# Redesigning a minibinder for bacterial glutathione transferase GstA

Target sequence: MDLFFAPMSCSLATRIALYESGQDADFHRVALADKTVEDGRDYWTINPKGQVPALITDDGIVITEGPAVLQYVADRAPETRLAPAAGTTARYELQTWLNYISSEIHKYIYFTIFNPESPEEARRYAREVAAPKRYEFLARHLAGRDFLVGEDFTVADAYLTVTLNWAQPGGIDLSRWPALTDYHRRMAARPAVARAISEEAKLREAS

Starting binder: MSQEFIDELKEQYEKYKDEFLKYYDIDPDELPDDDEEGEELRAAVAFAQFWLYFFDLLENGDEEEIYLIFSSY

In silico complex, binder last:
């Protein structure tokens, strides 16, 4: 299967999931500014939304949107328990977290902070009001828990971890929430997570 | 991004860079998997390598690339 990615973006969650499950994939870097694959392909022909991640299955099906891609990766290796079985209550709990991370954390907080068109008041609101409210909720949930869902690392933990990496560049001090800081450190200590970050860090190019 | 925001990022880099640079070249796959010290070091390496990636983009004036990382979903 083929993963289209940009280094350190939300597509890193999919690399983490692949490494956590021991699955193999071909990784294709996308230059997001001009929508080209590093091998010269026109990225618009692969994903009409021009976004990462995009996954092409071994059967040639294109899956887009991080939460859908993550669940596909998990369901290829159900023995790894990266997602609860489809149709169970626990699977709906996973989907709740994936949607929360995607909408409330990724887009509402971090897209707002980093979008050059955002008014400065909106960036401050995201950092000073929106993020603390959501991180207080997450910290309460994670108090006394190792993972977001049940007793296993899931693709929701992969996605949340990637968004927590963005806090420092976004001007948000996670040390304000000790349970969340401890969670982030425990996730980063996982061999697959650290490897995924290291592999993408190596793609840094001084131009 | 506003110049105020860029200045804040550069301030944080200067505050922490000496600590982060300790971990720049460490391969996390070479660290012990079942040792508490290895786990702590692995997390420190991951955080440092992630942050130094963003700092390099910022120093090179690649602010559009920084934004685009978050605009793709």
């Amino acid at each position: 299967m083929d993963l289209f990615f940009a280094p350190m973006s939300c597509s890193l969650a999919t690399r983490i999931a692949l490494y956590e499950s021991g699955q193999d994939a071909d990784f294709h870097r996308v230059a997001l500014a001009d929508k080209t694959v590093e091998d010269g392909r026109d990225y618009w022909t692969i994903n009409p939304k021009g976004q990462v991640p995009a996954l092409i299955t071994d059967d040639g099906i294109v899956i887009t949107e991080g939460p859908a891609v993550l669940q596909y990766v998990a369901d290829r290796a159900p023995e790894t328990r990266l997602a609860p079985a489809a149709g169970t209550t626990a699977r709906y709990e996973l989907q709740t977290w994936l949607n929360y991370i995607s909408s409330e954390i990724h887009k509402y907080i971090y897209f707002t902070i980093f979008n050059p068109e955002s008014p400065e008041e909106a960036r401050r609101y995201a950092r000073e009001v929106a993020a603390p409210k959501r991180y207080e909720f997450l910290a309460r949930h994670l108090a006394g828990r190792d993972f977001l869902v049940g007793e296993d690392f899931t693709v929701a933990d992969a996605y949340l971890t990637v968004t927590l990496n963005w806090a420092q560049p976004g001007g948000i001090d996670l040390s304000r929430w000790p349970a969340l800081t401890d969670y982030h450190r425990r996730m980063a200590a996982r061999p697959a997570v650290a490897r995924a970050i290291s592999e993408e860090a190596k793609l840094r190019e001084a131009s | 991004m506003s110049q105020e925001f860029i200045d804040e990022l550069k301030e944080q880099y200067e505050k922490y860079k000496d600590e982060f640079l300790k971990y720049y070249d460490i391969d996390p796959d070479e660290l012990p998997d079942d040792d508490e010290e290895g786990e702590e070091l692995r997390a420190a390496v991951a955080f440092a390598q992630f942050w130094l990636y963003f700092f390099d983009l910022l120093e090179n004036g690649d602010e559009e690339e920084i934004y685009l990382i978050f605009s793709s979903y």

Every structure and binding outcome here is predicted by computation, not measured.

## Design 1: Y53->W + Y73->N

Is predicted binding stronger or weaker with Y53->W + Y73->N?

Result: Stronger. At the binder's tip, Y73 rests against target E65, H106 and K107. The smaller N73 hydrogen-bonds to target E65, S102 and Y159, while its backbone bonds to Q51 and V52. Binder W53 keeps the tyrosine's neighbors. The new polar network may explain the gain, though neither change is tested alone. This design becomes the baseline.

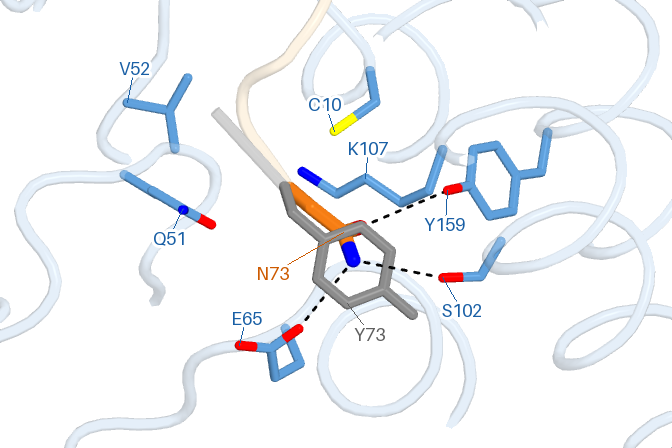
Y73->N, with the old side chain gray, the new one orange, and target residues including E65, S102 and Y159 blue. Each close-up shows one of several predicted models, with close polar atoms joined by dashes; the text counts only contacts that most of the models share.

## Design 2: F5->E + Q12->E + D29->S + W53->F

Can I order F5->E + Q12->E + D29->S + W53->F without expecting to lose binding?

Result: Yes, binding is predicted to hold steady. Binder E5 forms salt bridges with target R123 and R127, but S29 lets go of target R195. Binder E12 sheds a marginal contact, and F53 keeps the tryptophan's partners. Gains and losses may cancel. The baseline stays.

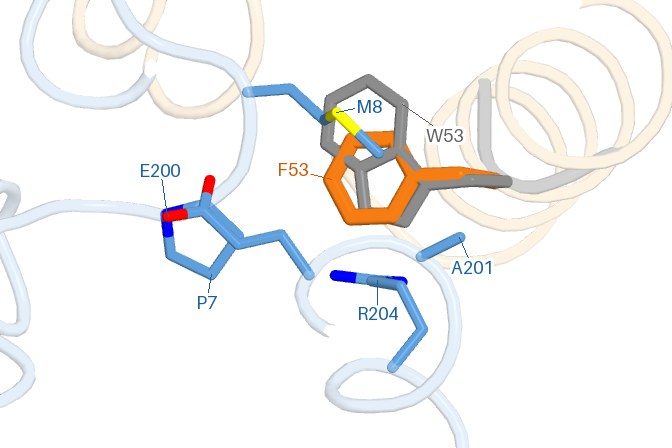
W53->F beside target P7, M8, A201 and R204.

## Design 3: F5->E + G61->A

Would F5->E + G61->A be a gain or a loss for binding?

Result: A predicted gain. In the binder's first helix, F5 lies against target P169, G170 and G171. E5 instead pairs with target R123 and R127, whose positive charges suit a carboxylate. Binder loop residue A61 makes no lasting contact, so the salt bridges are the likelier cause. Both changes join the baseline.

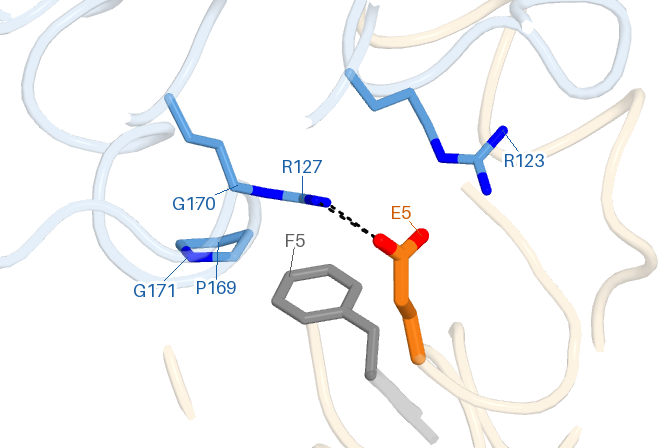
F5->E with target R123, R127, P169, G170 and G171.

## Design 4: D29->E + R42->H + F70->S + N73->H

Stronger or weaker: which describes D29->E + R42->H + F70->S + N73->H?

Result: Far weaker, the prediction says. The binder cannot be placed reliably, so its new contacts are unknown. In the baseline, D29 touches target R195, R42 bonds to target A189, F70 nestles against target F114 and W166, and N73 anchors the tip. Disturbing them together may remove too much support. The changes are dropped.

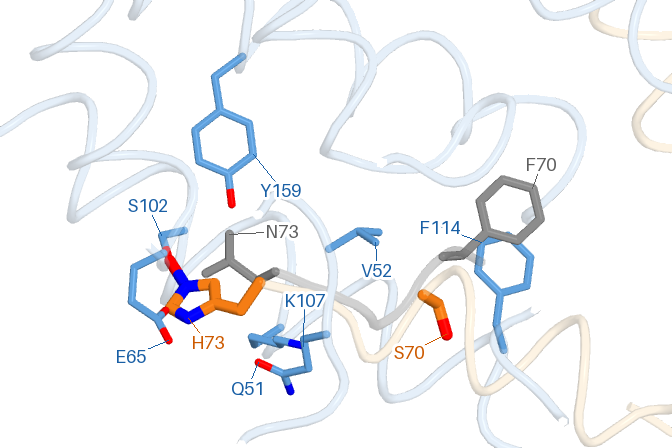
N73->H + F70->S with target Q51, V52, S102, F114 and Y159.

## Design 5: D33->E + E39->D + W51->F + Y67->F

Can I order D33->E + E39->D + W51->F + Y67->F without worrying about binding?

Result: Yes, binding is predicted to improve. Binder E33 and D39 settle more closely against target P191 and A189, while F51 only grazes target Q168. In the binder's third helix, F67 retains target F111, F114, N115 and P116, suggesting that this largely nonpolar patch needs no hydroxyl. No single change can take the credit, and all enter the baseline.

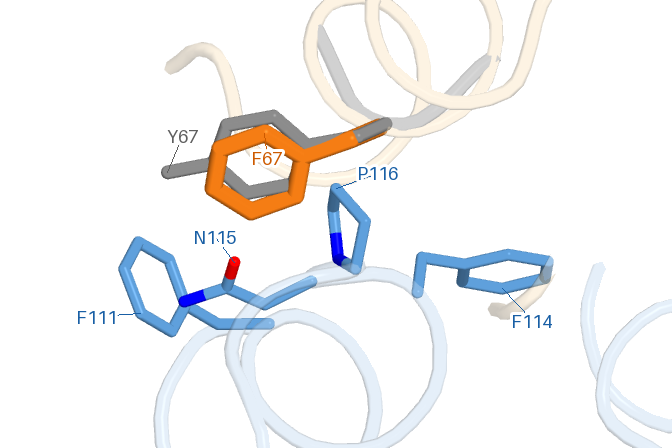
Y67->F beside target F111, F114, N115 and P116.

## Design 6: D29->A + R42->V + F50->I + E63->H

Is D29->A + R42->V + F50->I + E63->H a gain or a loss?

Result: A large predicted loss. Binder A29 loses the salt bridge to target R195, and V42 cannot donate arginine's hydrogen bond to target A189. Binder I50 trades target M8 and P169 for I197, while H63 loosens from target P116. The shorter side chains probably leave several anchoring sites unfilled. The baseline stands.

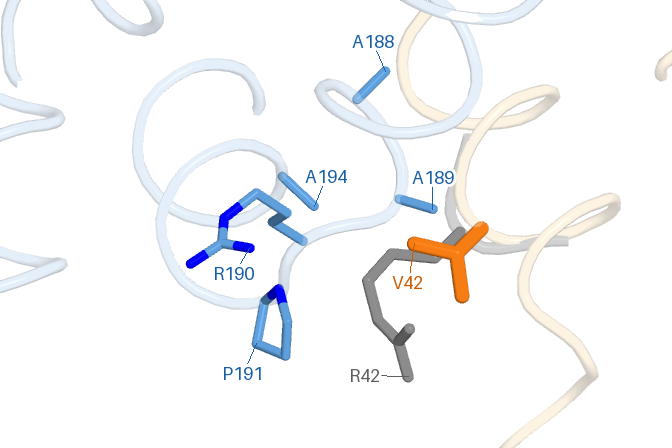
R42->V near target A189, P191 and A194.

## Design 7: N60->T + S72->G

Does N60->T + S72->G make predicted binding stronger or weaker?

Result: Neither; about equal. Binder position 60 has no lasting contact either way. In the tail, G72 loses serine's hydrogen bond to target V52, but its backbone bonds to target K107 as well as H106, perhaps compensating. Neither change is kept.

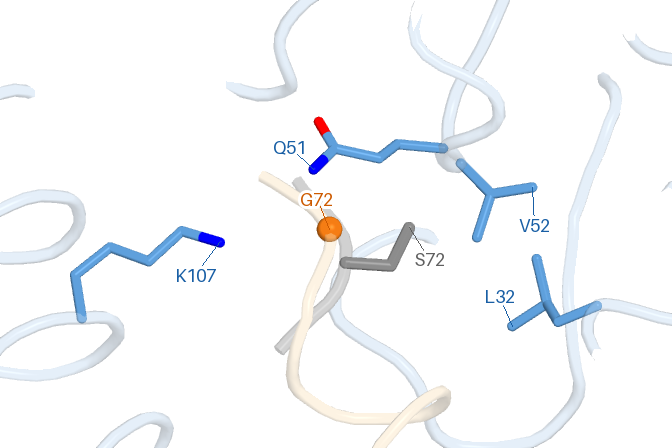
S72->G near target L32, Q51, V52 and K107.

## Design 8: D25->E + F50->K + F54->W + E63->F

Can I order D25->E + F50->K + F54->W + E63->F and expect to keep binding?

Result: No, predicted binding drops. In the binder's second helix, K50 loses target M8 and P169, keeping only N165; a charge probably suits those nonpolar neighbors poorly. Binder W54 adds target M8 and W166, F63 loosens from target P116, and E25 stays off the interface. The baseline is unchanged.

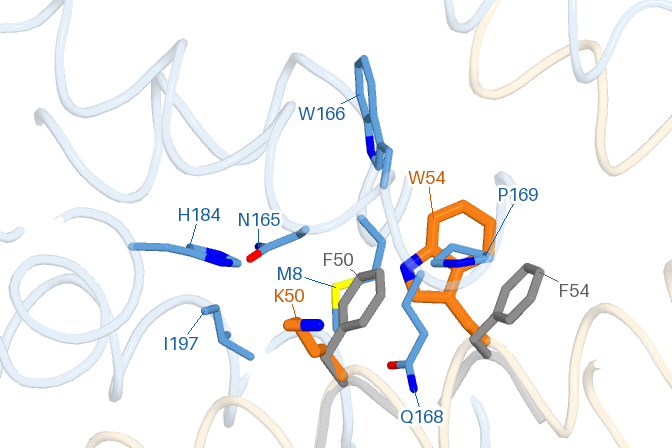
F50->K + F54->W among target M8, N165, W166 and P169.

## Design 9: D29->S + S71->T + S72->G + N73->M

Would binding gain or lose from D29->S + S71->T + S72->G + N73->M?

Result: Neither, as modelled. Binder M73 gives up asparagine's network, instead lying against target Q51 and F111 with a backbone bond to K35. Binder G72 holds target V52 through its backbone, T71 keeps serine's contacts, and S29 loses target R195. The tail seems to have another workable arrangement. Nothing carries forward.

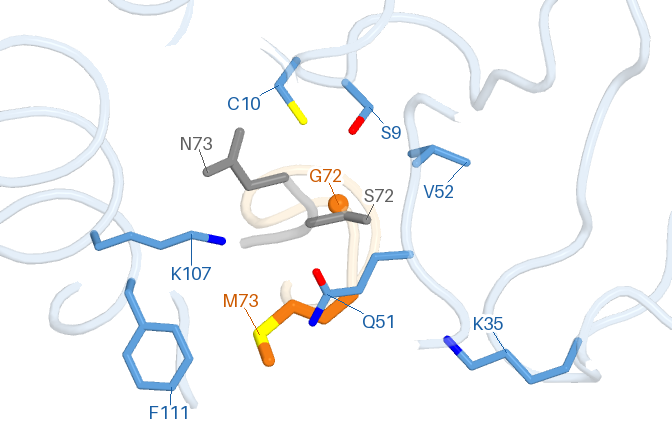
N73->M + S72->G near target K35, Q51, V52 and F111, with the old binder laid onto the new pose.

## Design 10: F54->V + S71->G

Pick the word for binding with F54->V + S71->G: stronger or weaker?

Result: Neither; it is predicted to be about equal. Binder V54 only brushes target P169. Binder G71 loses target F111, but its backbone bonds to target H106 as well as K107. New contacts from binder L9, Y13 and F51 around target Q168 and P169 may offset the missing ring. The baseline stays.

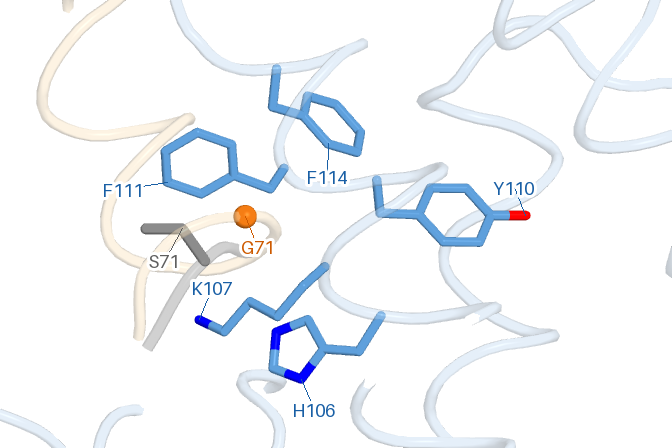
S71->G beside target H106, K107 and F111.

## Design 11: E33->D + F47->L + W53->Y + S72->G

Is E33->D + F47->L + W53->Y + S72->G safe to order, as far as binding goes?

Result: No, binding is expected to fall. The binder's shorter D33 withdraws from target P191, L47 loses target R185, and G72 loses target V52. Binder Y53 keeps the same partners, though its smaller ring may cover them less well. Small losses could be adding up. The changes are set aside.

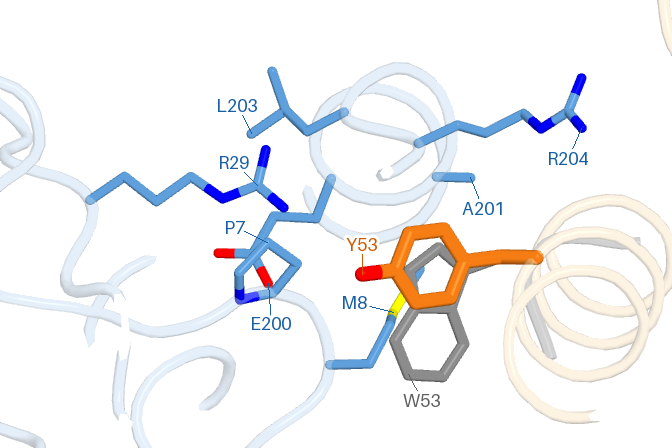
W53->Y beside target P7, M8, A201 and R204.

## Design 12: D62->P + E63->P

Would D62->P + E63->P be a gain or a loss?

Result: Neither is predicted. Binder position 62 remains off the interface, and P63 touches target P116 as glutamate does. The pair sits where a loop enters the third helix, a setting that often tolerates proline. The baseline holds.

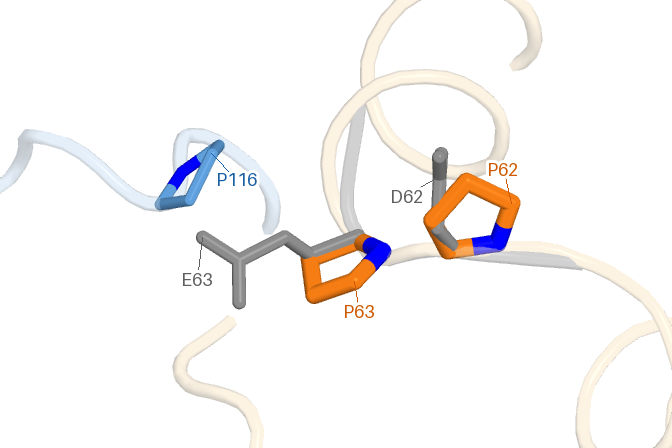
D62->P + E63->P with target P116.

## Design 13: E63->P + S72->G

Is binding stronger or weaker with E63->P + S72->G?

Result: Neither; computed binding is about equal. Binder P63 still meets target P116. G72 again exchanges a bond to target V52 for one to K107, and neighboring binder residues find new backbone partners, consistent with an adaptable tail. Neither change is adopted.

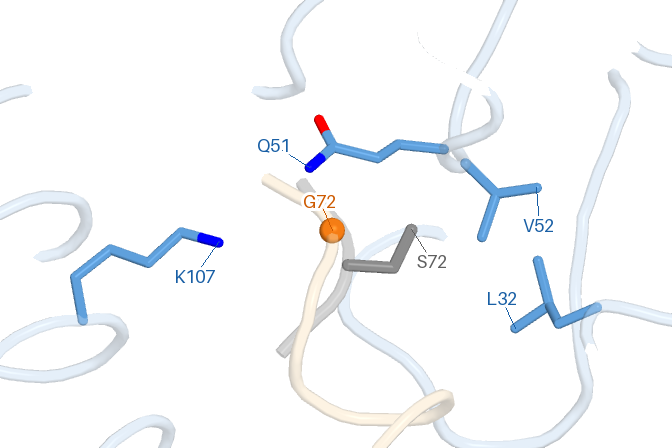
S72->G with target L32, Q51, V52 and K107.

## Design 14: M1->Y + Q49->I + F54->W + F70->W

Can I order M1->Y + Q49->I + F54->W + F70->W without risking binding?

Result: No, predicted binding falls sharply. Binder Y1 trades backbone bonds with target I113 and F114 for a bond to P169, and E5 loses its salt bridge to target R123. The binder's nonpolar I49 cannot hydrogen-bond to target S198, while W54 and W70 add bulk without new partners. Lost polar contacts and crowding are both plausible causes. The baseline remains.

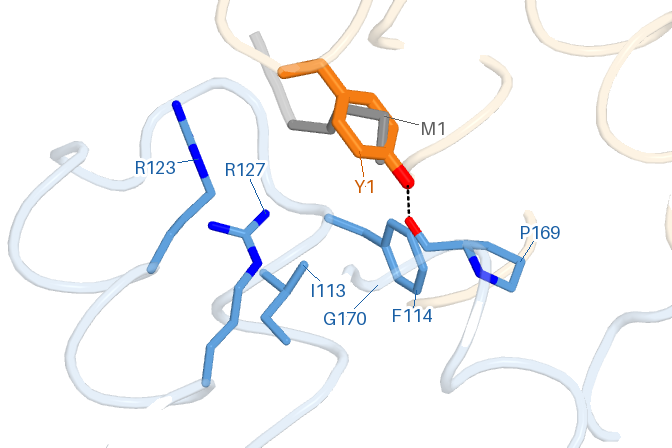
M1->Y near target I113, F114, R123 and P169.

## Design 15: Y24->L + P28->R

Does Y24->L + P28->R bring a gain or a loss?

Result: A predicted loss. Binder Y24, in the first helix, hydrogen-bonds to target K202 and E205, whereas L24 holds neither. In the following loop, R28 exchanges target S198 for R195, bringing positive charges together, and binder D29 no longer rests against that arginine. Either change could be responsible, and both are discarded.

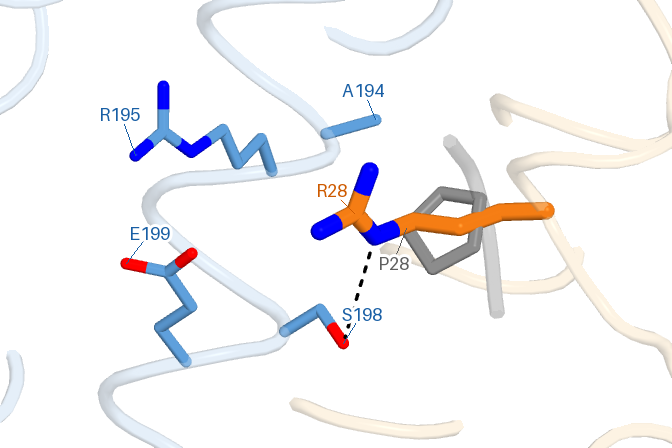
P28->R near target A194, R195 and S198.

## Design 16: W53->F + E63->P

Can I order W53->F + E63->P without giving up binding?

Result: Yes, modelled binding holds steady. Binder F53 retains target P7, M8, A201 and R204, and P63 retains target P116. A smaller ring appears adequate here, although binder Y13 also gains a bond to target Q168 while the tip loses some contacts. The baseline is retained.

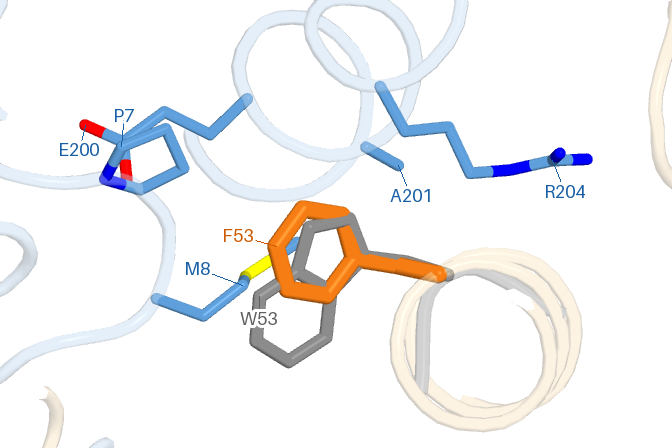
W53->F among target P7, M8, A201 and R204.

## Design 17: D29->Q + F47->N

Would D29->Q + F47->N be a gain or a loss for binding?

Result: Neither, by prediction. Binder Q29 still touches target R195, without the salt bridge. In the second helix, N47 abandons the ring's contacts with target H184, R185 and A188. The contacts do not explain why this costs so little. The baseline stays.

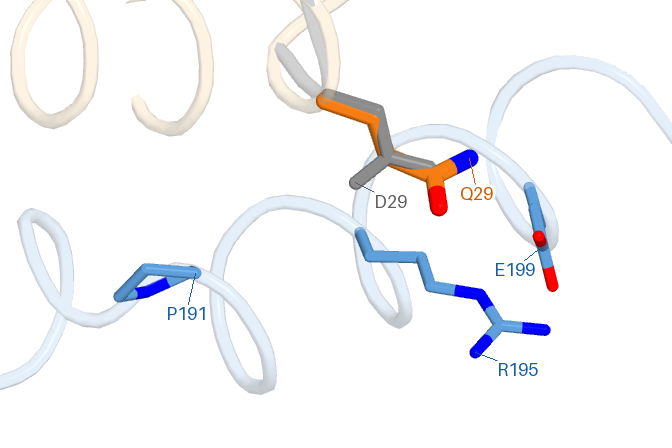
D29->Q near target P191, R195 and E199.

## The best design

Design 5 is best overall, with far better predicted binding than the start. It carries F5->E + D33->E + E39->D + W51->F + Y53->W + G61->A + Y67->F + Y73->N.

Final binder: MSQEEIDELKEQYEKYKDEFLKYYDIDPDELPEDDEEGDELRAAVAFAQFFLWFFDLLENADEEEIFLIFSSN

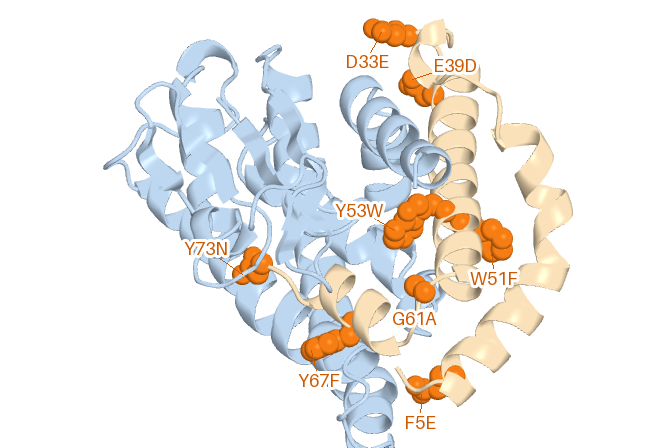
The final complex, with the target pale blue, the binder pale orange, and side chains that differ from the start as orange spheres.

## What GstA wants from a binder

The predictions favor an acid at binder position 5, facing target R123 and R127, and aromatic rings on the nonpolar patches: F50 against target M8 and P169, W53 or F53 against target P7 and M8, and F67 and F70 around target F114. A small polar residue at position 73 suits target S102 and Y159, though a rearranged tail accommodates methionine.

They also favor keeping the hydrogen bonds of binder M1, Y24, Q49 and R42. Designs that replace these residues, remove the ring at 50, put tryptophan at 54, alter F70 or place arginine at 28 fare worse, always alongside other changes, so individual blame is uncertain. Binder positions 29, 60, 62, 63, 71 and 72 appear more forgiving.